# Fitting a nanobody to an MTTase N-terminal domain

The surface this nanobody covers is an exposed strand edge flanked by helices and loops, where hydrophobic side chains lie among charged ones. It belongs to the MTTase N-terminal domain of tRNA-2-methylthio-N(6)-dimethylallyladenosine synthase from Christiangramia forsetii. All structures and binding outcomes here are computed predictions, not assay results.

Target sequence: RKLFIESYGCAMNFSDSEIVASILSKEGFNTTQNLEEADLVLVNTCSIREKAEQTVRKRLEKYNAVKRINPGMKVGVLGCMAERLKDKFLEEEKIVDLVVGPDAYKDLPNLINEVEE

Starting nanobody, the first lead: QVQLVESGGGLVQAGDSLRLACAASGITSDNYEMGWFRQAPGKEREYIARITIIDGRAYYADSVKGRYTISRDNAKNTAYLQMNSLKPEDTANYYCAAIVLKEGPHYIIIKTYWGQGTQVTVSS

The predicted pose of the binder on its target:
């Protein structure tokens, strides 16, 4: 399984993304820099500044375009503010399958298996 | 199995009203929402409205705010979309969705189930 992961915001998000990639590597994920081959896409964001939010929205639009070609691809949003964005994710075409805060990153393998069921 | 059946589509004139219905079966959770999306030919699917089943709160896209009303009948597991003041640009295939949420202390899993669609055509 291929993982595409990217981070926006502070240095803590980049460090958390490395931890997440390590956790998922133990579960058989290999990272890829090619979004189009990803089975799982994770975007990590901590800040809801207007500029940062616009950047994440544009990435989600790109993920949506790829998901139309690869409908088995799953999309997750990580980060401390991700739970506050639930209503926005529910209002777009269904592109976000999973929202995970930092305290649940150790549970990611189980959460991802549940999403893929 | 979750199943969603839409009805109420058809051909109408600009300015007319229509009421769509979506009957749901097989949902075992009470933490879900029902919603309506539409897709015009050659365009991406567009969010229209959603309603929470537990407390009945309704939310609308700006493109239809003031013209559309979503409601529910929990005894029939049915959501309704009342569409008023219809315009030719409202012409689309309208899809019902059930959006089932599983929430934990620090995560949300989102599973969406779709109906087959019902066509709405608005002539000028």
């Amino acid at each position: 399984r291929k993982l595409f992961i990217e981070s926006y915001g502070c240095a803590m998000n980049f460090s958390d993304s490395e931890i997440v990639a390590s956790i998922l590597s133990k579960e058989g994920f290999n990272t890829t820099q090619n979004l189009e081959e990803a089975d799982l896409v994770l975007v990590n964001t901590c800040s809801i500044r207007e500029k940062a939010e616009q950047t994440v929205r544009k990435r989600l639009e790109k993920y949506n375009a790829v998901k139309r070609i690869n409908p088995g691809m799953k999309v997750g949003v990580l980060g401390c503010m991700a739970e506050r964005l639930k209503d926005k994710f529910l209002e777009e075409e269904k592109i976000v399958d999973l929202v995970v805060g930092p305290d649940a990153y150790k549970d990611l393998p189980n959460l991802i298996n549940e999403v893929e069921e | 199995q979750v199943q969603l059946v839409e009805s109420g589509g058809g051909l109408v004139q600009a300015g007319d009203s229509l009421r769509l219905a979506c009957a749901a079966s097989g949902i075992t959770s009470d933490n879900y929402e029902m919603g309506w999306f539409r897709q015009a030919p050659g365009k991406e699917r567009e969010y229209i409205a959603r309603i929470t089943i537990i407390d009945g709160r309704a939310y609308y896209a700006d493109s239809v705010k003031g013209r559309y009303t979503i409601s529910r009948d929990n005894a029939k597991n049915t959501a309704y979309l009342q569409m008023n003041s219809l315009k030719p640009e409202d012409t689309a295939n309208y899809y019902c969705a059930a959006i089932v949420l599983k929430e934990g202390p620090h995560y949300i899993i989102i599973k969406t189930y779709w109906g087959q669609g019902t066509q709405v055509t608005v002539s000028s």

Numbering runs sequentially along each chain, without an antibody scheme. Every mutation is in the binder.

## 1. I to N at position 110

What is the predicted effect of this CDR3 mutation on binding?

Prediction: Negative, and strongly so. Binder I110 rests against target L90 and D97 and forms a backbone hydrogen bond with D97. The mutant cannot be placed reliably on the target, perhaps because a polar amide is a poor partner for leucine. The starting design stays.

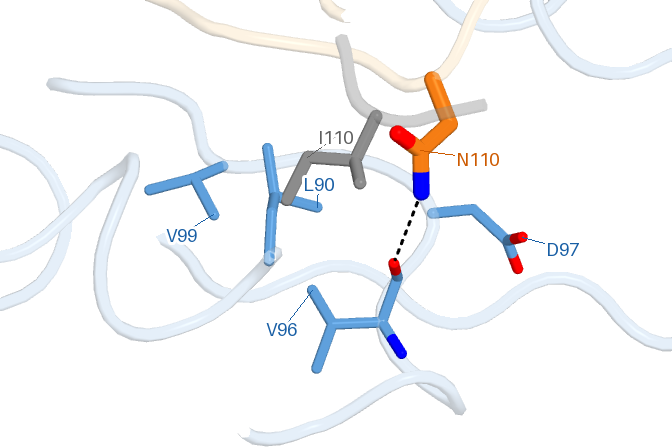
I to N at position 110, with the old side chain gray, the new one orange, and target L90, V96, D97 and V99 blue. These views use one predicted model apiece and draw its polar contacts as dashes; some don't hold up in repeat predictions, and the text doesn't count them.

## 2. I to T at position 108

True or false: this mutant and the current lead are predicted to bind about equally?

Prediction: False; the mutant binds far worse. In CDR3, I108 lies against target K86 and pairs its backbone with target V99. Threonine gives no dependable binding geometry, suggesting that its smaller, more polar side chain supplies too little packing. Isoleucine stays.

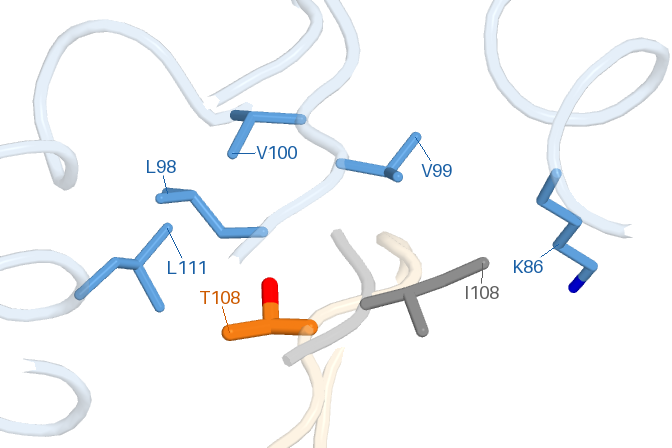
I to T at position 108, with target K86, L98, V99, V100 and L111.

## 3. K to L at position 111

Would ordering this mutant be expected to give me a better binder than the current lead?

Prediction: No, a worse binder. K111 in CDR3 hydrogen-bonds to the backbone of target E114, whereas the mutant's placement is uncertain. A positive side chain may suit this acidic neighborhood better than a hydrophobic one. Lysine is retained.

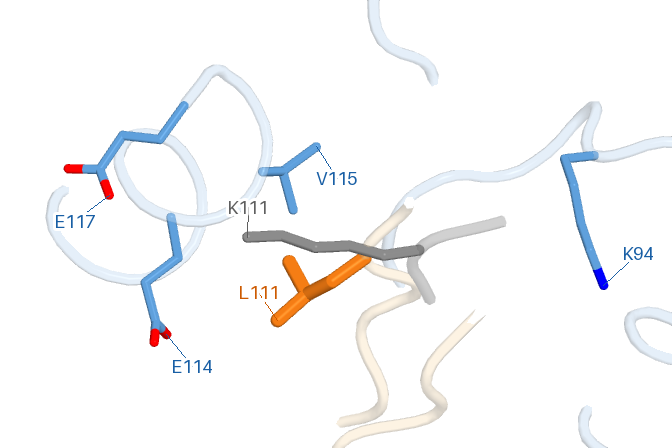
K to L at position 111, with target K94, E114, V115 and E117.

## 4. G to R at position 104

How does this mutation affect predicted binding?

Prediction: Positive. Neither residue at this CDR3 position holds a lasting contact with the target. Elsewhere, binder I99, Y107 and I110 gain packing against target K94, A104 and V96, respectively. Replacing flexible glycine may steady the loop, though the contacts do not establish a cause. This mutant becomes the current lead.

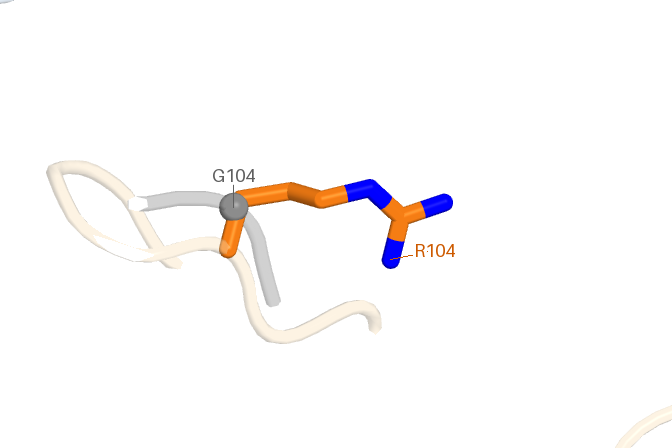
G to R at position 104, with no target residue near enough to draw.

## 5. E to H at position 33 and H to G at position 106

True or false: this double mutant roughly matches the current lead in predicted binding?

Prediction: False; it binds far better. In CDR1, E33 only grazes target L90, while H33 settles against it. In CDR3, G106 gives up histidine's packing on target D103 but keeps the backbone hydrogen bond to target G101. Binder Y107 gains a backbone hydrogen bond to target E83, and binder I110 loses contact with target V96.

A ring may cover leucine better than a carboxylate does, and glycine may ease the loop's turn, but neither mutation can be credited alone. Both join R104 in the current lead.

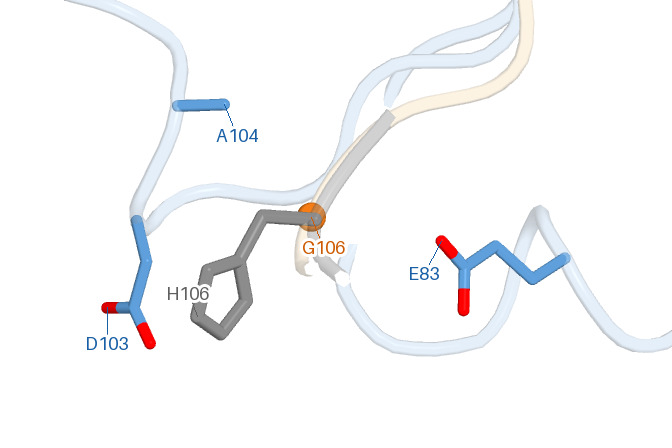
H to G at position 106, with target E83, D103 and A104.

## 6. I to F at position 108

If I order this mutant, should I expect a better binder than I have now?

Prediction: No, a worse one. Phenylalanine keeps the contact with target K86 and the backbone pairing, but trades packing on target E83 for V99. The hydrogen bonds from binder Y107 and K111 also disappear. The ring may be the wrong shape for this site, and the lead is unchanged.

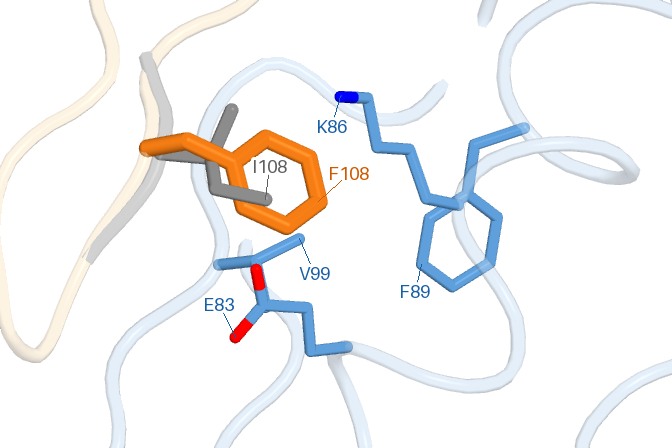
I to F at position 108, with target E83, K86, F89 and V99.

## 7. A to T at position 58

What is this mutation's computed effect on binding?

Prediction: Neutral. Neither alanine nor threonine at this CDR2 position consistently reaches the target. Binder Y107 and K111 lose their hydrogen bonds to target E83 and E114, which suggests that those bonds are not decisive. The mutation is not carried forward.

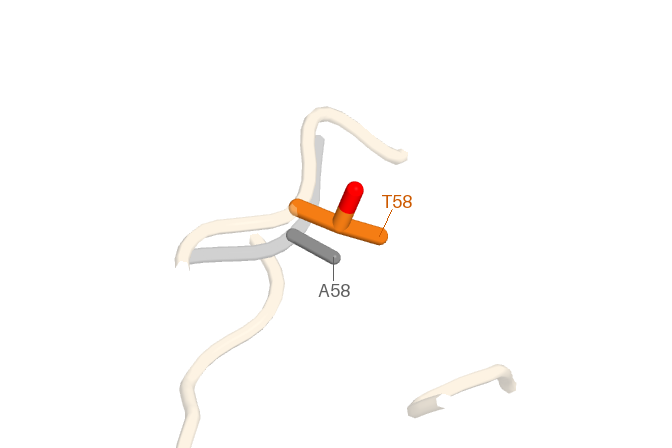
A to T at position 58, with no target residue close enough to show.

## 8. L to Y at position 101

True or false: this mutant and the current lead have about the same modelled affinity?

Prediction: False; the mutant binds far worse. Both CDR3 residues touch target L90. With tyrosine, however, binder R50 loses its salt bridge to target D87 and its packing on target E91, although other residues gain some packing. The larger ring may disturb its neighbors around the target leucine. The lead keeps L101.

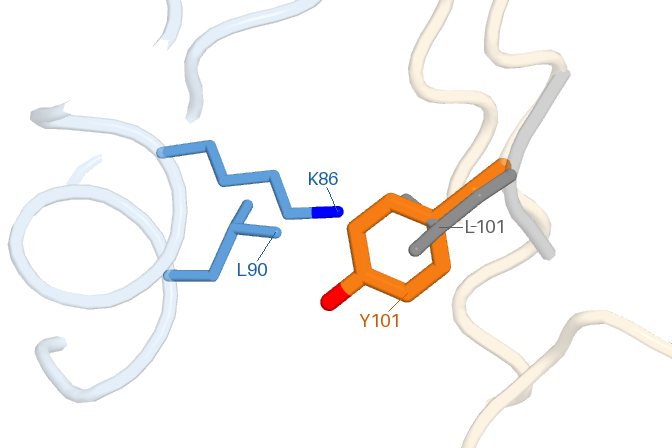
L to Y at position 101, with target K86 and L90.

## 9. I to R at position 99 and Y to N at position 107

Would ordering this pair of CDR3 mutations give me a better predicted binder?

Prediction: No, a far worse binder. In the current lead, I99 contacts target L90 and K94, while binder Y107 covers target V100, A104 and L111. The mutant yields no trustworthy complex. Arginine may repel the target lysine, and asparagine may leave the hydrophobic patch uncovered, but their effects cannot be separated. Neither is kept.

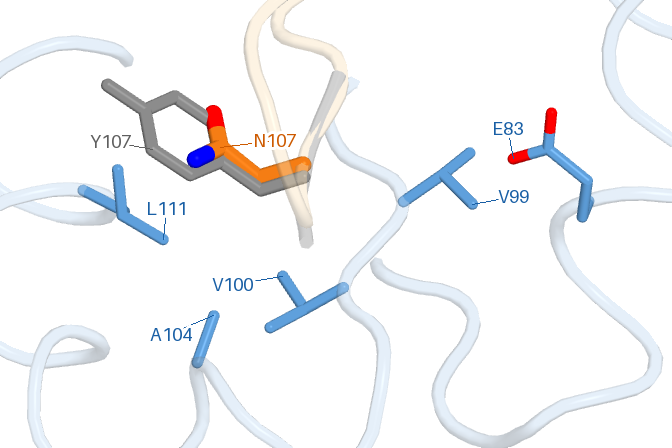
Y to N at position 107, with target E83, V99, V100, A104 and L111.

## 10. R to W at position 50

What does this mutation do to predicted binding?

Prediction: Negative, by a large margin. R50 in CDR2 forms salt bridges with target D87 and E91 and lies against L90 and E91. Tryptophan preserves only the L90 contact, and binder I110 loses its own contact with that target leucine. Lost charge pairing is a likely cause, possibly compounded by bulk. Arginine stays.

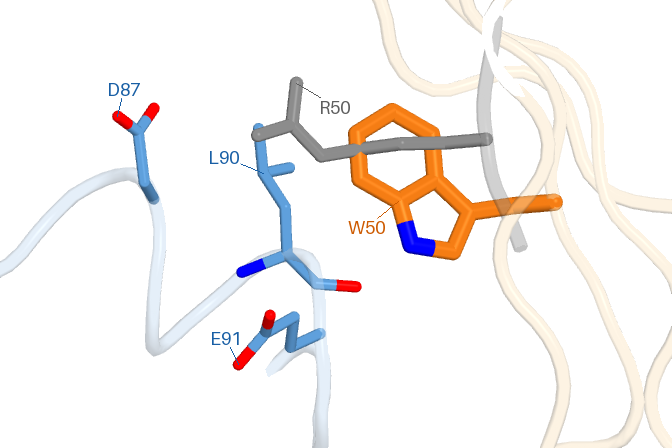
R to W at position 50, with target D87, L90 and E91.

## 11. R to L at position 50

True or false: this mutant is expected to bind about as well as the current lead?

Prediction: False; it binds far worse. Leucine also touches target L90 without forming salt bridges. New contacts from binder Y47 and Y59 to target E91 do not compensate. Since uncharged residues of different sizes fare alike, the missing charge probably matters. The lead is unchanged.

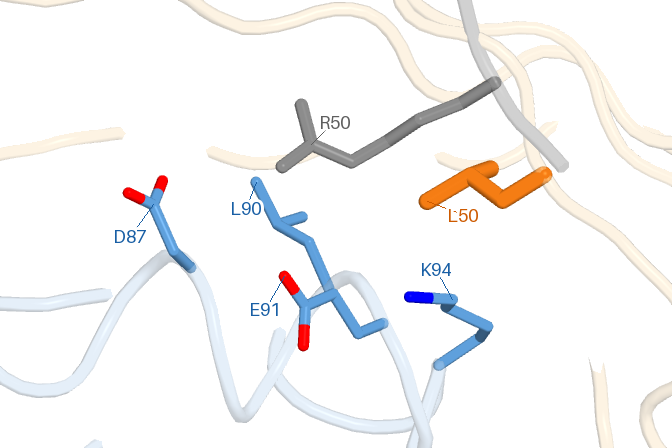
R to L at position 50, with target D87, L90, E91 and K94.

## 12. I to V at position 110

Should I expect a better binder if I order this mutant?

Prediction: No, a far worse one. Valine retains the backbone bond and packing with target D97 but no longer reaches target L90. Binder I99 also loses contact with target K94. Valine is just one carbon smaller, so reach appears to matter alongside hydrophobicity. Isoleucine stays.

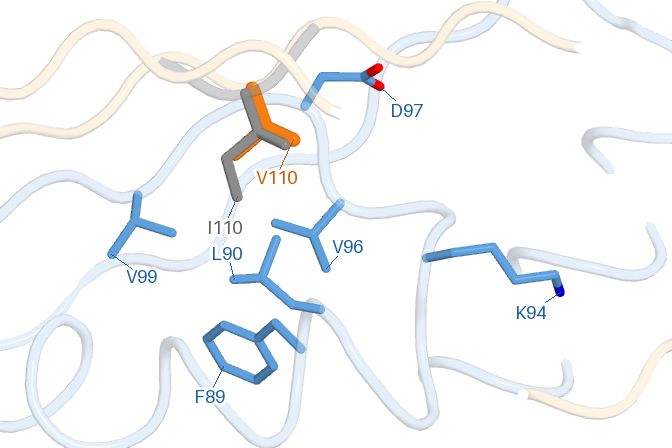
I to V at position 110, with target F89, L90, K94, V96, D97 and V99.

## 13. I to S at position 110

What is the modelled effect of this mutation on binding?

Prediction: Negative, and markedly so. Serine keeps only the backbone bond to target D97, losing the packing there and on L90. Binder I108 and I109 gain contacts, but binder R50 loses its bridge to target D87. Backbone pairing seems insufficient without a substantial nonpolar side chain. The mutation is dropped.

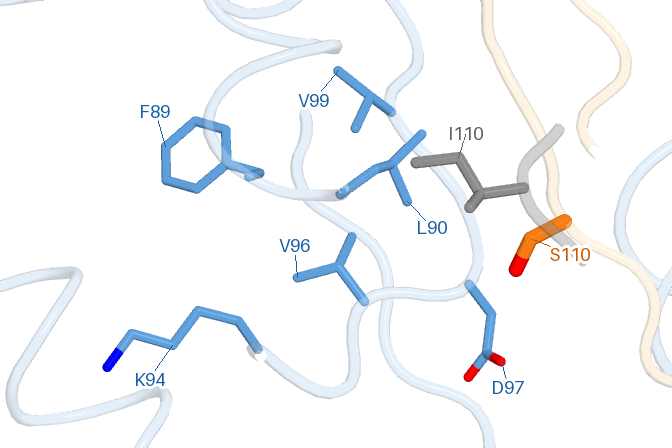
I to S at position 110, with target F89, L90, K94, V96, D97 and V99.

## 14. I to T at position 108 and K to H at position 111

True or false: predicted binding is about equal for this double mutant and the current lead?

Prediction: False; the mutant binds worse. Binder T108 holds on to target K86 and V99 but loses E83. Binder H111 leans on target V115 in place of lysine's hydrogen bond to target E114, and binder R50 loses its bridge to target D87. Reduced packing or lost positive charge could each contribute. Neither mutation is kept.

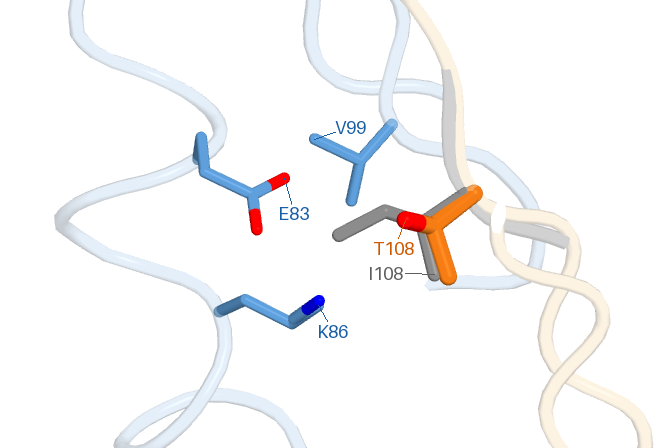
I to T at position 108, with target E83, K86 and V99.

## 15. I to V at position 108

Would ordering this mutant improve on the current lead's predicted binding?

Prediction: No, it is a worse binder. Valine maintains the backbone bond to target V99 but loses packing against target E83 and K86. Binder E103 also comes close to the like-charged target E83. Together with threonine and phenylalanine, this suggests that the site favors isoleucine's length and shape. The lead stands.

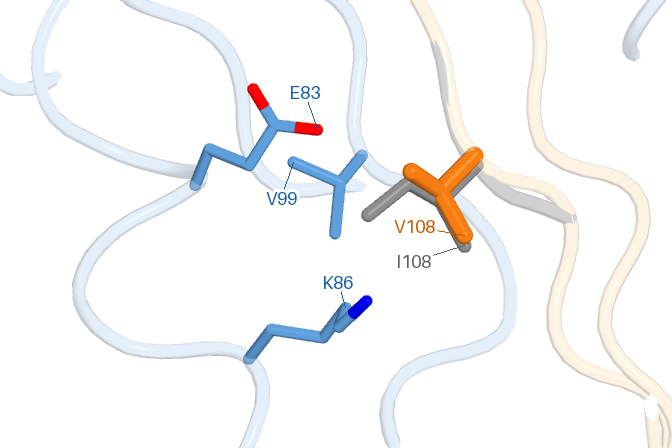
I to V at position 108, with target E83, K86 and V99.

## 16. R to K at position 50 and Y to H at position 107

What is the predicted effect of these mutations on binding?

Prediction: Negative. Binder K50 hydrogen-bonds to the backbone of target L90 and touches E91, but forms neither of arginine's salt bridges. Binder H107 keeps the contacts with target E83, V100 and L111 while losing A104. Arginine's geometry and tyrosine's larger ring may both matter, though this pair isolates neither. Both mutations are dropped.

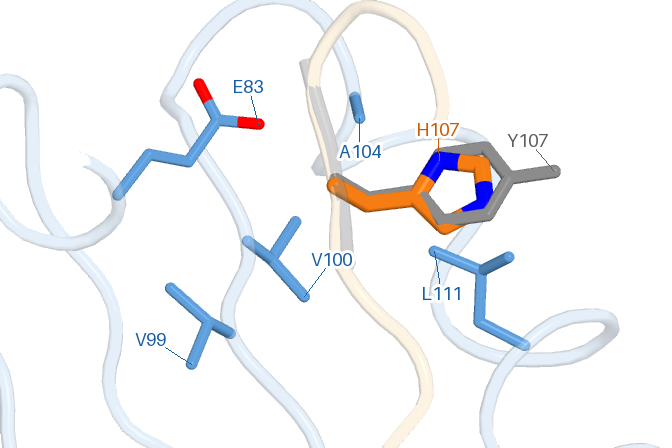
Y to H at position 107, with target E83, V99, V100, A104 and L111.

## The resulting design

The best design is mutant 5, carrying E to H at position 33, G to R at position 104 and H to G at position 106. It is predicted to bind far better than the start, with moderate confidence in the modelled interface.

Final sequence: QVQLVESGGGLVQAGDSLRLACAASGITSDNYHMGWFRQAPGKEREYIARITIIDGRAYYADSVKGRYTISRDNAKNTAYLQMNSLKPEDTANYYCAAIVLKERPGYIIIKTYWGQGTQVTVSS

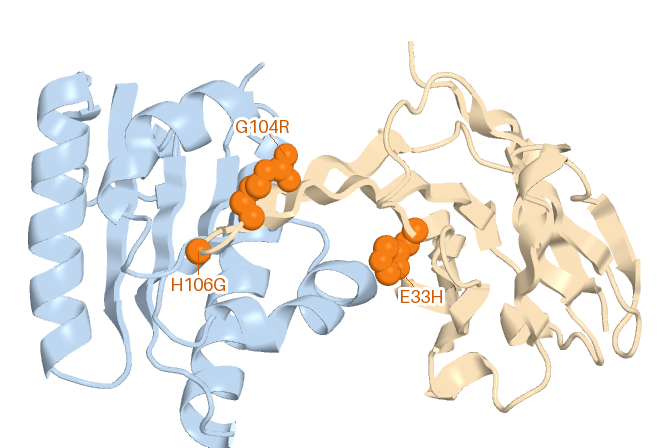
The whole final complex, with the target pale blue, the binder pale orange and side chains that differ from the start as orange spheres.

## What this target wants from a binder

The predictions favor a CDR3 that runs along the target's strand edge, pairing the backbones of binder positions 106, 108 and 110 with target G101, V99 and D97. They favor isoleucine at 108 and 110, and probably a large aromatic residue at 107 over target V100, A104 and L111.

Target L90 is a packing center, surrounded by binder H33, R50, I99, L101 and I110. Arginine is preferred at binder position 50, where it also bridges target D87 and E91, and lysine is preferred to leucine at 111. Binder H33 and G106 are supported as a pair, while R104 appears to help indirectly.

The predictions argue against smaller or polar side chains at binder positions 108 and 110, bulky rings at 101 and 108, and uncharged replacements at 50.